Side-chain swaps in a minibinder against a Bacillales thioredoxin family protein

The target is a thioredoxin family protein from Bacillales, with the sequence: MKTEQQYFEEGKSIQTYMNDMSTLKEESLAVYEQFQLPKDGLADKLKAHKLHFLAITEDWCGDAMMINPIIRKVAEAAGIDVRVALRDADTELIDRHLTNGGRAIPIILIFNNEGNLLGKWGPRAPEVQQIVDELRATLPSKEDPSFEEKQKEVFSSLRRRYKEEPALWSYVYNSFKETVLAVVK

The starting design is a minibinder of 64 residues: GEEDFKELLAKFGFDEAFAKKMYKVFAMYFGEEIMEASNGKELYELMLKAVDKDDSFIFIFAPQ

The two are predicted to dock like this:
Amino acid sequence: MKTEQQYFEEGKSIQTYMNDMSTLKEESLAVYEQFQLPKDGLADKLKAHKLHFLAITEDWCGDAMMINPIIRKVAEAAGIDVRVALRDADTELIDRHLTNGGRAIPIILIFNNEGNLLGKWGPRAPEVQQIVDELRATLPSKEDPSFEEKQKEVFSSLRRRYKEEPALWSYVYNSFKETVLAVVK
Amino acid sequence: GEEDFKELLAKFGFDEAFAKKMYKVFAMYFGEEIMEASNGKELYELMLKAVDKDDSFIFIFAPQ
């Protein structure tokens, strides 16, 4: 049985992963290019702890499209190696990190220099989760003949917001910052 | 089957390559159920169950 650190050691870098994506590649790279890392001292604090991260993710996941580039940019500023494990290539890993019983992604595992798992973040910032919950609540019952059309409309609009709205990126950044600072104390 | 799944995802604007990839993903969730589904309606209901359990799939119905 592989440890979380062994999954990290076998993973490809997040940079290579993002360049190799078969779907949502351009959208995710655009978020990476447009996200402006806050000048709040986070990177300097993290450098002292010699961390590395493992993202459990898949390229078809719209949440990961937005989140992975933000994590990558934080990590680059802090000198942190980030690697990827595909959720569905080996489900044993995600099954150790379920969210409400589901294999929700992305999950970011946070390690110290010795390969000990310090904590994890994901799959969503609380403010983003609230937006998703509110939009889902606007849908009619699934038996309503308009359900399929309204579902498509609502989530197409949300995906566009994920790739275009810096406020959502800030929610992700600040949520991740809070988690990583807590686990290095 | 897989042909019905391709037709379903084409309805949402996804191409055949993506549909083939996602059929494999959903087969991991549903095993024989996805192979035994006889029409797009049955497949759509399986996809809704997947989203209810794991909303990482919420954008499967929402193409670019």

None of these binders has been made or assayed, so every structure and every effect on binding is a prediction.

The first round swaps binder Ile58 to Leu, in helix 5, where the isoleucine rests against the target's Val132 and Phe155. Predicted binding is essentially unchanged. The leucine still meets target Phe155 but trades Val132 for Arg136, which suggests that this hydrophobic site accepts either branching pattern. The starting design remains the parent sequence, on which the next swap is made.

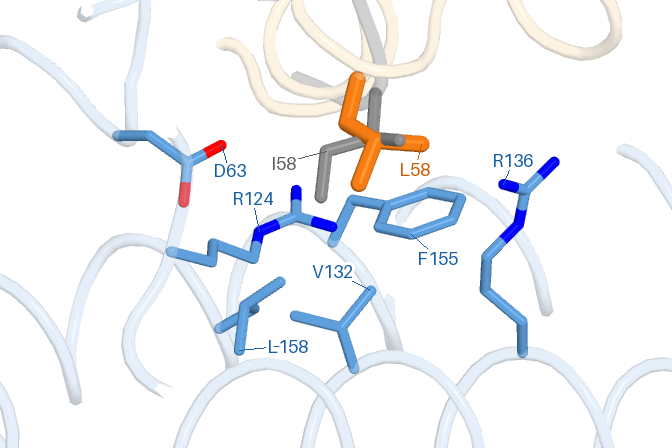
Binder Ile58 to Leu, with the old side chain in gray, the new one in orange, and target residues including Val132, Arg136 and Phe155 in blue. Here and below, any dashes link polar atoms that lie close in one sampled model; the text follows the consensus of the predictions, so the two can differ.

Round 2 changes binder Asp54 to Thr. This loop aspartate forms a salt bridge with target Arg87 and lies against target Arg103. Predicted affinity decreases sharply, and the swap is dropped. The model cannot place the variant with confidence; a likely reason is that a neutral threonine cannot replace a carboxylate beside these positively charged arginines.

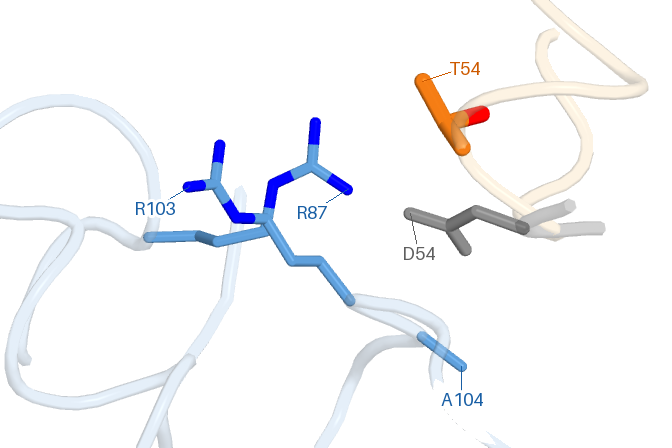
Binder Asp54 to Thr, beside target Arg87, Arg103 and Ala104.

Round 3 pairs Lys21 to Arg with Tyr29 to Arg in the binder's second helix. The lysine hydrogen-bonds to target Ser22 and pairs with target Asp59, while the tyrosine only grazes target Arg87 and Arg103. The variant comes out ahead in the prediction and becomes the parent sequence. Arg21 keeps the salt bridge, and binder Ser56 gains a hydrogen bond to target Arg87 and packing against Ile105. Arg29 brings positive charge near the target's arginines, normally a liability. The new serine contacts may help, but neither swap can be credited alone.

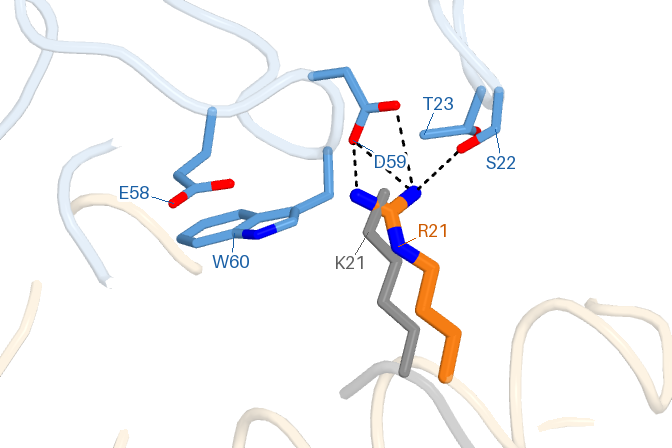
Binder Lys21 to Arg, with target Ser22, Glu58, Asp59 and Trp60.

In round 4 the binder takes Leu48 to His, Asp54 to Ala and Phe57 to Trp. The old residues meet target Phe147, Arg87 and Trp60, respectively. By the model, this variant is far less likely to bind, and it is set aside. No reliable pose emerges. Loss of the aspartate's charge would agree with round 2, although a more polar residue at 48 or a larger ring at 57 could also contribute.

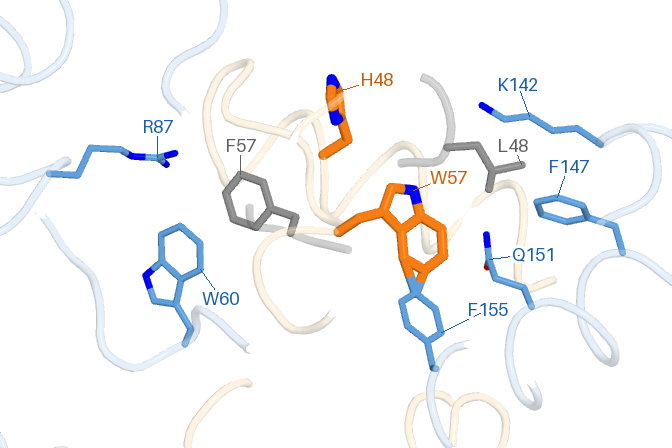
Binder Phe57 to Trp and Leu48 to His, among target residues including Trp60 and Phe147.

Round 5 combines binder Phe12 to His, Met28 to Ile and Ala62 to Tyr. On the target, the phenylalanine leans on Glu148 and Lys152, the methionine brushes Asp88, and the alanine sits against Phe155 and Ser156 with a backbone hydrogen bond to Arg159. Predicted binding is greatly reduced, so the parent sequence stands. The complex is too uncertain to read, but tyrosine may be too bulky for the space that alanine fills.

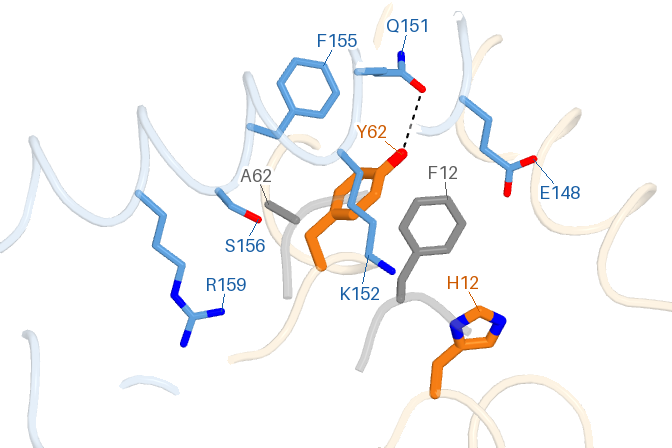
Binder Ala62 to Tyr and Phe12 to His, near target Glu148, Lys152, Phe155 and Arg159.

Round 6 swaps binder Phe14 to Tyr, at a loop position in faint contact with target Arg159. Predicted affinity increases, and the swap is carried forward. The tyrosine touches that arginine just as lightly, while binder Ile58 settles against target Val132. A hydroxyl may suit the polar edge of the interface, though the contacts offer no clear explanation.

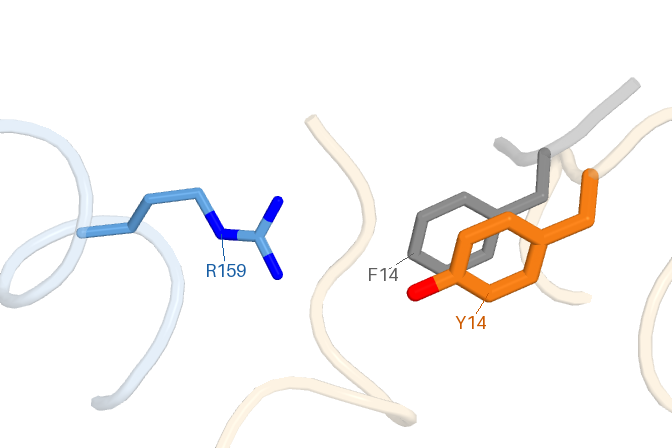
Binder Phe14 to Tyr, next to target Arg159.

Binder Phe12 to Trp follows in round 7, replacing a helix 1 ring that rests on target Glu148. The prediction puts the variant about level with the parent sequence, which is retained. The tryptophan hydrogen-bonds to that glutamate, but elsewhere contacts are both gained and lost, with binder Ser56 releasing target Arg87. These shifts may cancel out.

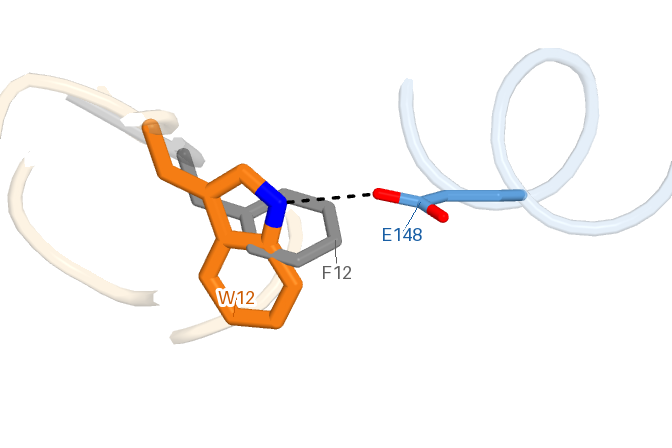
Binder Phe12 to Trp, with target Glu148.

Round 8 introduces binder Phe18 to Asp, Asp55 to Pro and Phe61 to Tyr. Phe18 covers target Thr23 and Trp60, Asp55 forms salt bridges with target Arg124 and Arg136, and Phe61 lies against target Gln151. The variant falls far behind in the prediction and is discarded. It has no dependable modelled position. Removing both aromatic packing and a charge partner for the arginines is a plausible cause, though the effects cannot be separated.

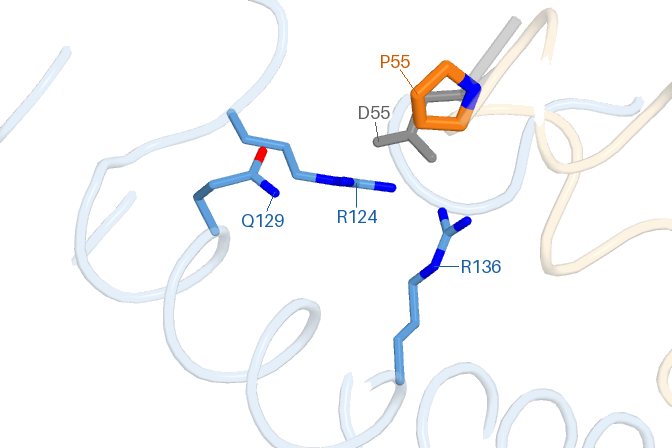
Binder Asp55 to Pro, with target Arg124, Gln129 and Arg136.

Round 9 changes binder Lys53 to Arg in helix 4, where the lysine scarcely reaches target Gly102. Predicted affinity holds about steady, and the swap is not adopted. The arginine makes the same marginal contact, as might be expected when one long cation replaces another at the periphery.

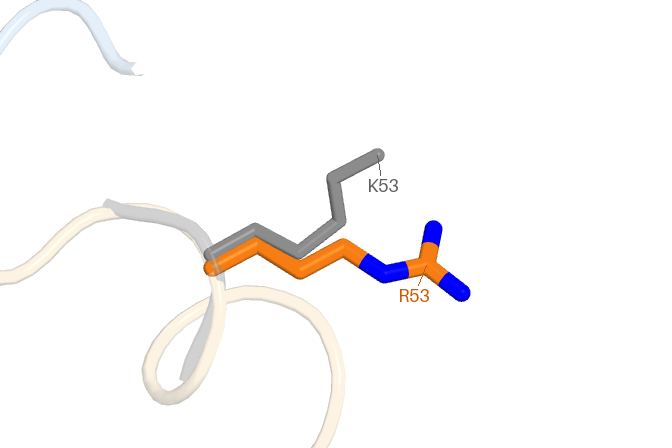
Binder Lys53 to Arg, with no target residue near enough to be drawn.

Round 10 brings together binder Phe12 to Ile, Ser56 to Val and Phe59 to Gln. Phe12 touches target Glu148, and Ser56 fits against target Trp60 and Ile105 while hydrogen-bonding to Arg87. Phe59 nestles among target Gly62, Phe155, Leu158, Arg159 and Tyr162. Predicted binding is much reduced, and none of the swaps is kept. The model finds no convincing arrangement. Glutamine is probably a poor filler for a largely hydrophobic pocket, and valine lacks the serine's hydroxyl, but neither change is tested alone.

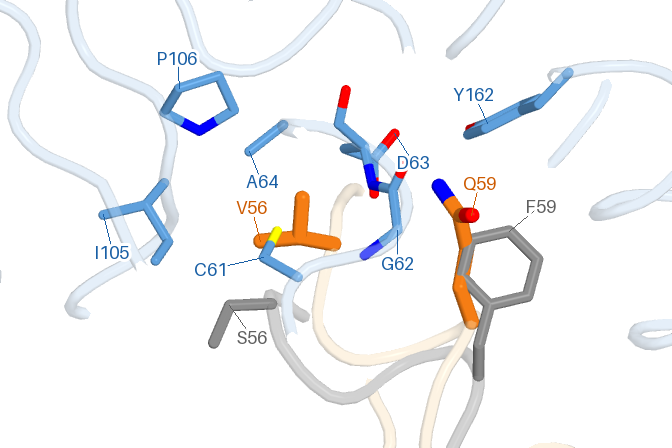
Binder Phe59 to Gln and Ser56 to Val, laid onto the parent sequence's pose near target Gly62, Ile105 and Tyr162.

In round 11 the binder swaps are Phe12 to Tyr, Ala17 to Lys and Val51 to Ala. Of the old residues, only the phenylalanine has a steady partner, target Glu148. The model rates this variant more likely to bind, and it becomes the parent sequence. Tyr12 hydrogen-bonds to that glutamate and lies along target Lys152, Ala51 just reaches target Arg136, and Lys17 makes no lasting contact. Binder Lys11 loses its salt bridge to target Glu148. The tyrosine is a tempting explanation, but it is not isolated, and tryptophan bonds to the same glutamate in round 7 without a predicted gain.

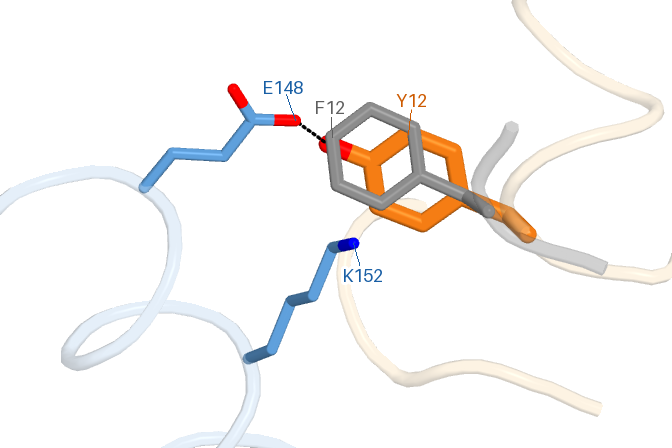
Binder Phe12 to Tyr, beside target Glu148 and Lys152.

Round 12 couples binder Lys53 to Arg with Ile60 to Leu. The lysine skims target Gly102, and the isoleucine has no consistent partner on the target. Predicted affinity decreases steeply, and the pair is rejected. The new residues engage the target no differently from the old ones, so the contacts leave this result unexplained.

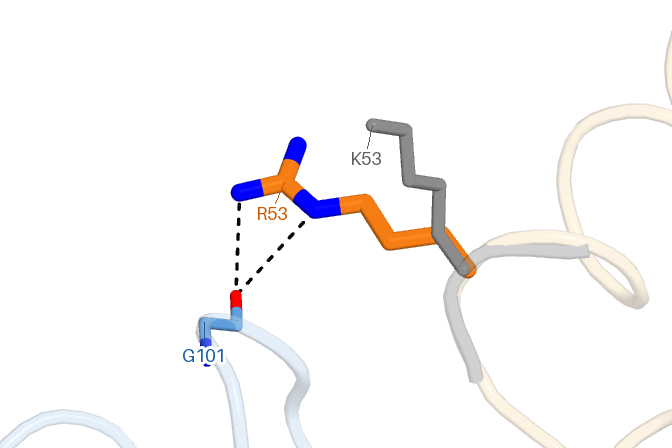
Binder Lys53 to Arg, near target Gly101.

Round 13 swaps Met35 to Lys and Glu36 to Lys in the binder's third helix, where neither residue holds a contact with the target. The variant comes out behind in the prediction and is not retained. Neither lysine engages the target. Extra positive charge might be unwelcome near an arginine-rich surface, but no direct contact supports that reading.

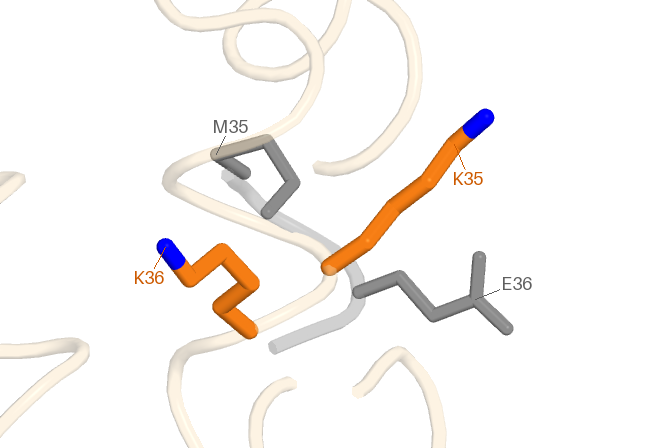
Binder Met35 to Lys and Glu36 to Lys, with no target residue within drawing range.

Round 14 makes the swaps Phe61 to Glu and Ala62 to Leu near the binder's C terminus. The ring rests on target Gln151, while the alanine adjoins target Phe155 and Ser156 and bonds through its backbone to Arg159. A large drop in predicted affinity leaves the parent sequence in place. The variant cannot be positioned reliably. As in round 5, a larger residue at 62 may crowd the target helix, although losing the neighbouring ring could matter as much.

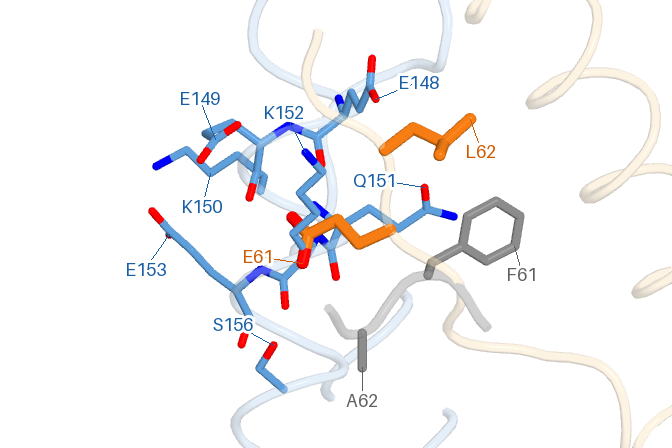
Binder Phe61 to Glu and Ala62 to Leu, laid onto the parent sequence's pose beside target Gln151, Lys152 and Ser156.

Round 15 tries binder Arg21 to Met, Ala51 to Gly and Asp54 to Ser. On the target, the arginine bonds to Ser22 and pairs with Glu58 and Asp59, the alanine grazes Arg136, and the aspartate pairs with Arg87. The variant is much less likely to bind, by the model, and is dropped. Its placement is uncertain. The loss of both charged side chains probably matters, and glycine may also loosen helix 4.

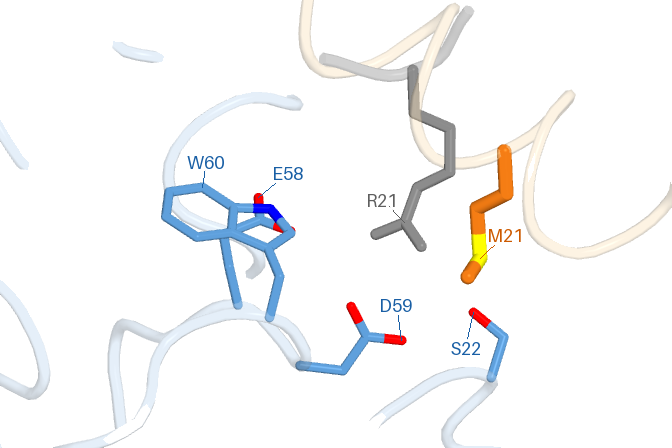
Binder Arg21 to Met, laid onto the parent sequence's pose with target Ser22, Glu58 and Asp59.

Round 16 changes binder Ile34 to Leu, at a helix 3 position with no stable target contact. Predicted binding stays much the same, and the parent sequence is kept. The leucine also stays out of the interface, which probably explains why this conservative swap matters so little.

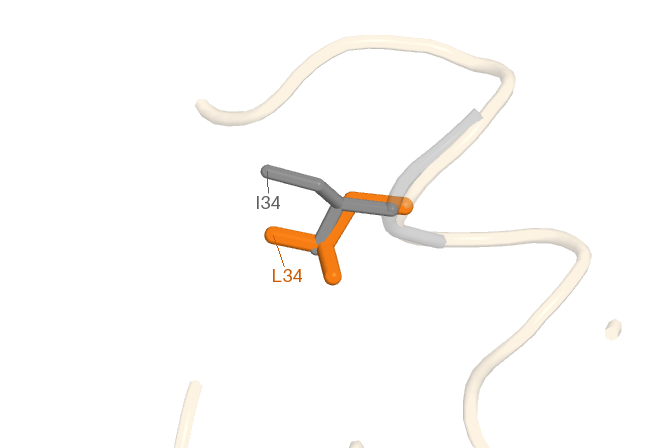
Binder Ile34 to Leu, with no target residue close enough to show.

Round 17 combines binder Met35 to Lys, Glu36 to Lys and Ile60 to Leu, all at positions without a steady target partner. The variant roughly ties with the parent sequence in the prediction and does not replace it. None of the new residues gains a lasting contact. These swaps appear in variants that fall behind in rounds 12 and 13, so their effects seem to depend on context in a way the contacts do not reveal.

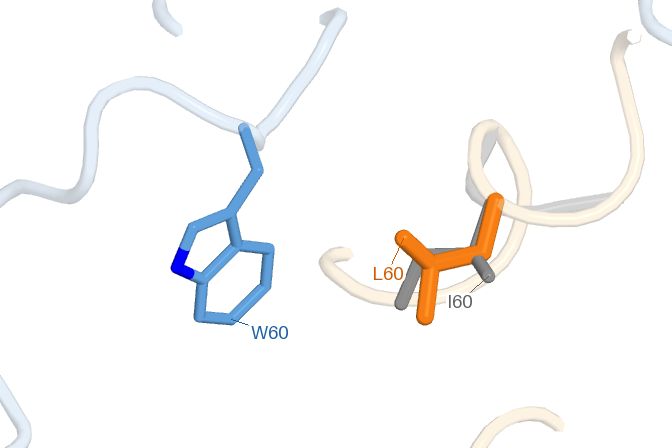
Binder Ile60 to Leu, with target Trp60.

The best design overall is the one from round 11, which comes out far ahead of the start in the prediction and has a confidently modelled interface. It carries Phe12 to Tyr, Phe14 to Tyr, Ala17 to Lys, Lys21 to Arg, Tyr29 to Arg and Val51 to Ala.

Its sequence is: GEEDFKELLAKYGYDEKFAKRMYKVFAMRFGEEIMEASNGKELYELMLKAADKDDSFIFIFAPQ

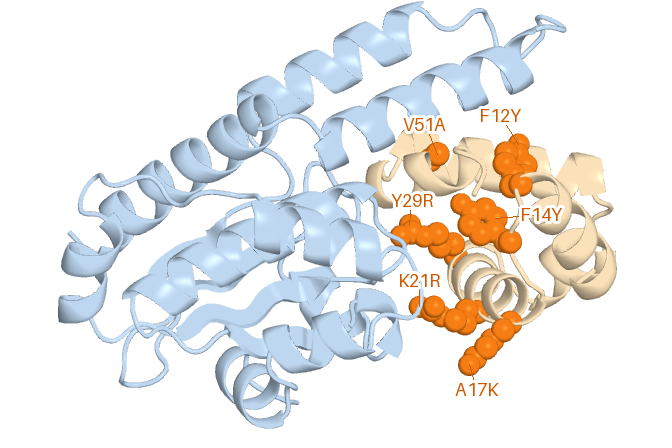
The whole final complex, with the target in pale blue, the binder in pale orange and the side chains that differ from the start as orange spheres.

Against this target, the predictions favor a hydrophobic centre bordered by complementary charges. Binder Phe18, Met22 and Phe57 gather around target Trp60, while binder Phe59 fills the pocket lined by target Gly62, Leu158, Arg159 and Tyr162. Either isoleucine or leucine serves at binder position 58, against target Phe155. Small residues appear to suit binder positions 56, where serine bonds to target Arg87, and 62, where alanine lies close to the target helix.

Among the charges, binder Asp54 opposite target Arg87 has the strongest support, since every variant lacking it falls far behind in the prediction, including a single swap. The model also favors keeping binder Asp55 against target Arg124 and Arg136, and a cation at binder position 21 facing target Glu58 and Asp59. At the rim it prefers tyrosine at binder position 14, the only gain traced to one swap, and possibly at 12. The changes to avoid, by these predictions, are neutralizing those charges, replacing interface phenylalanines with polar or acidic residues, and enlarging binder Ser56 or Ala62, although outside position 54 that evidence comes from combined swaps.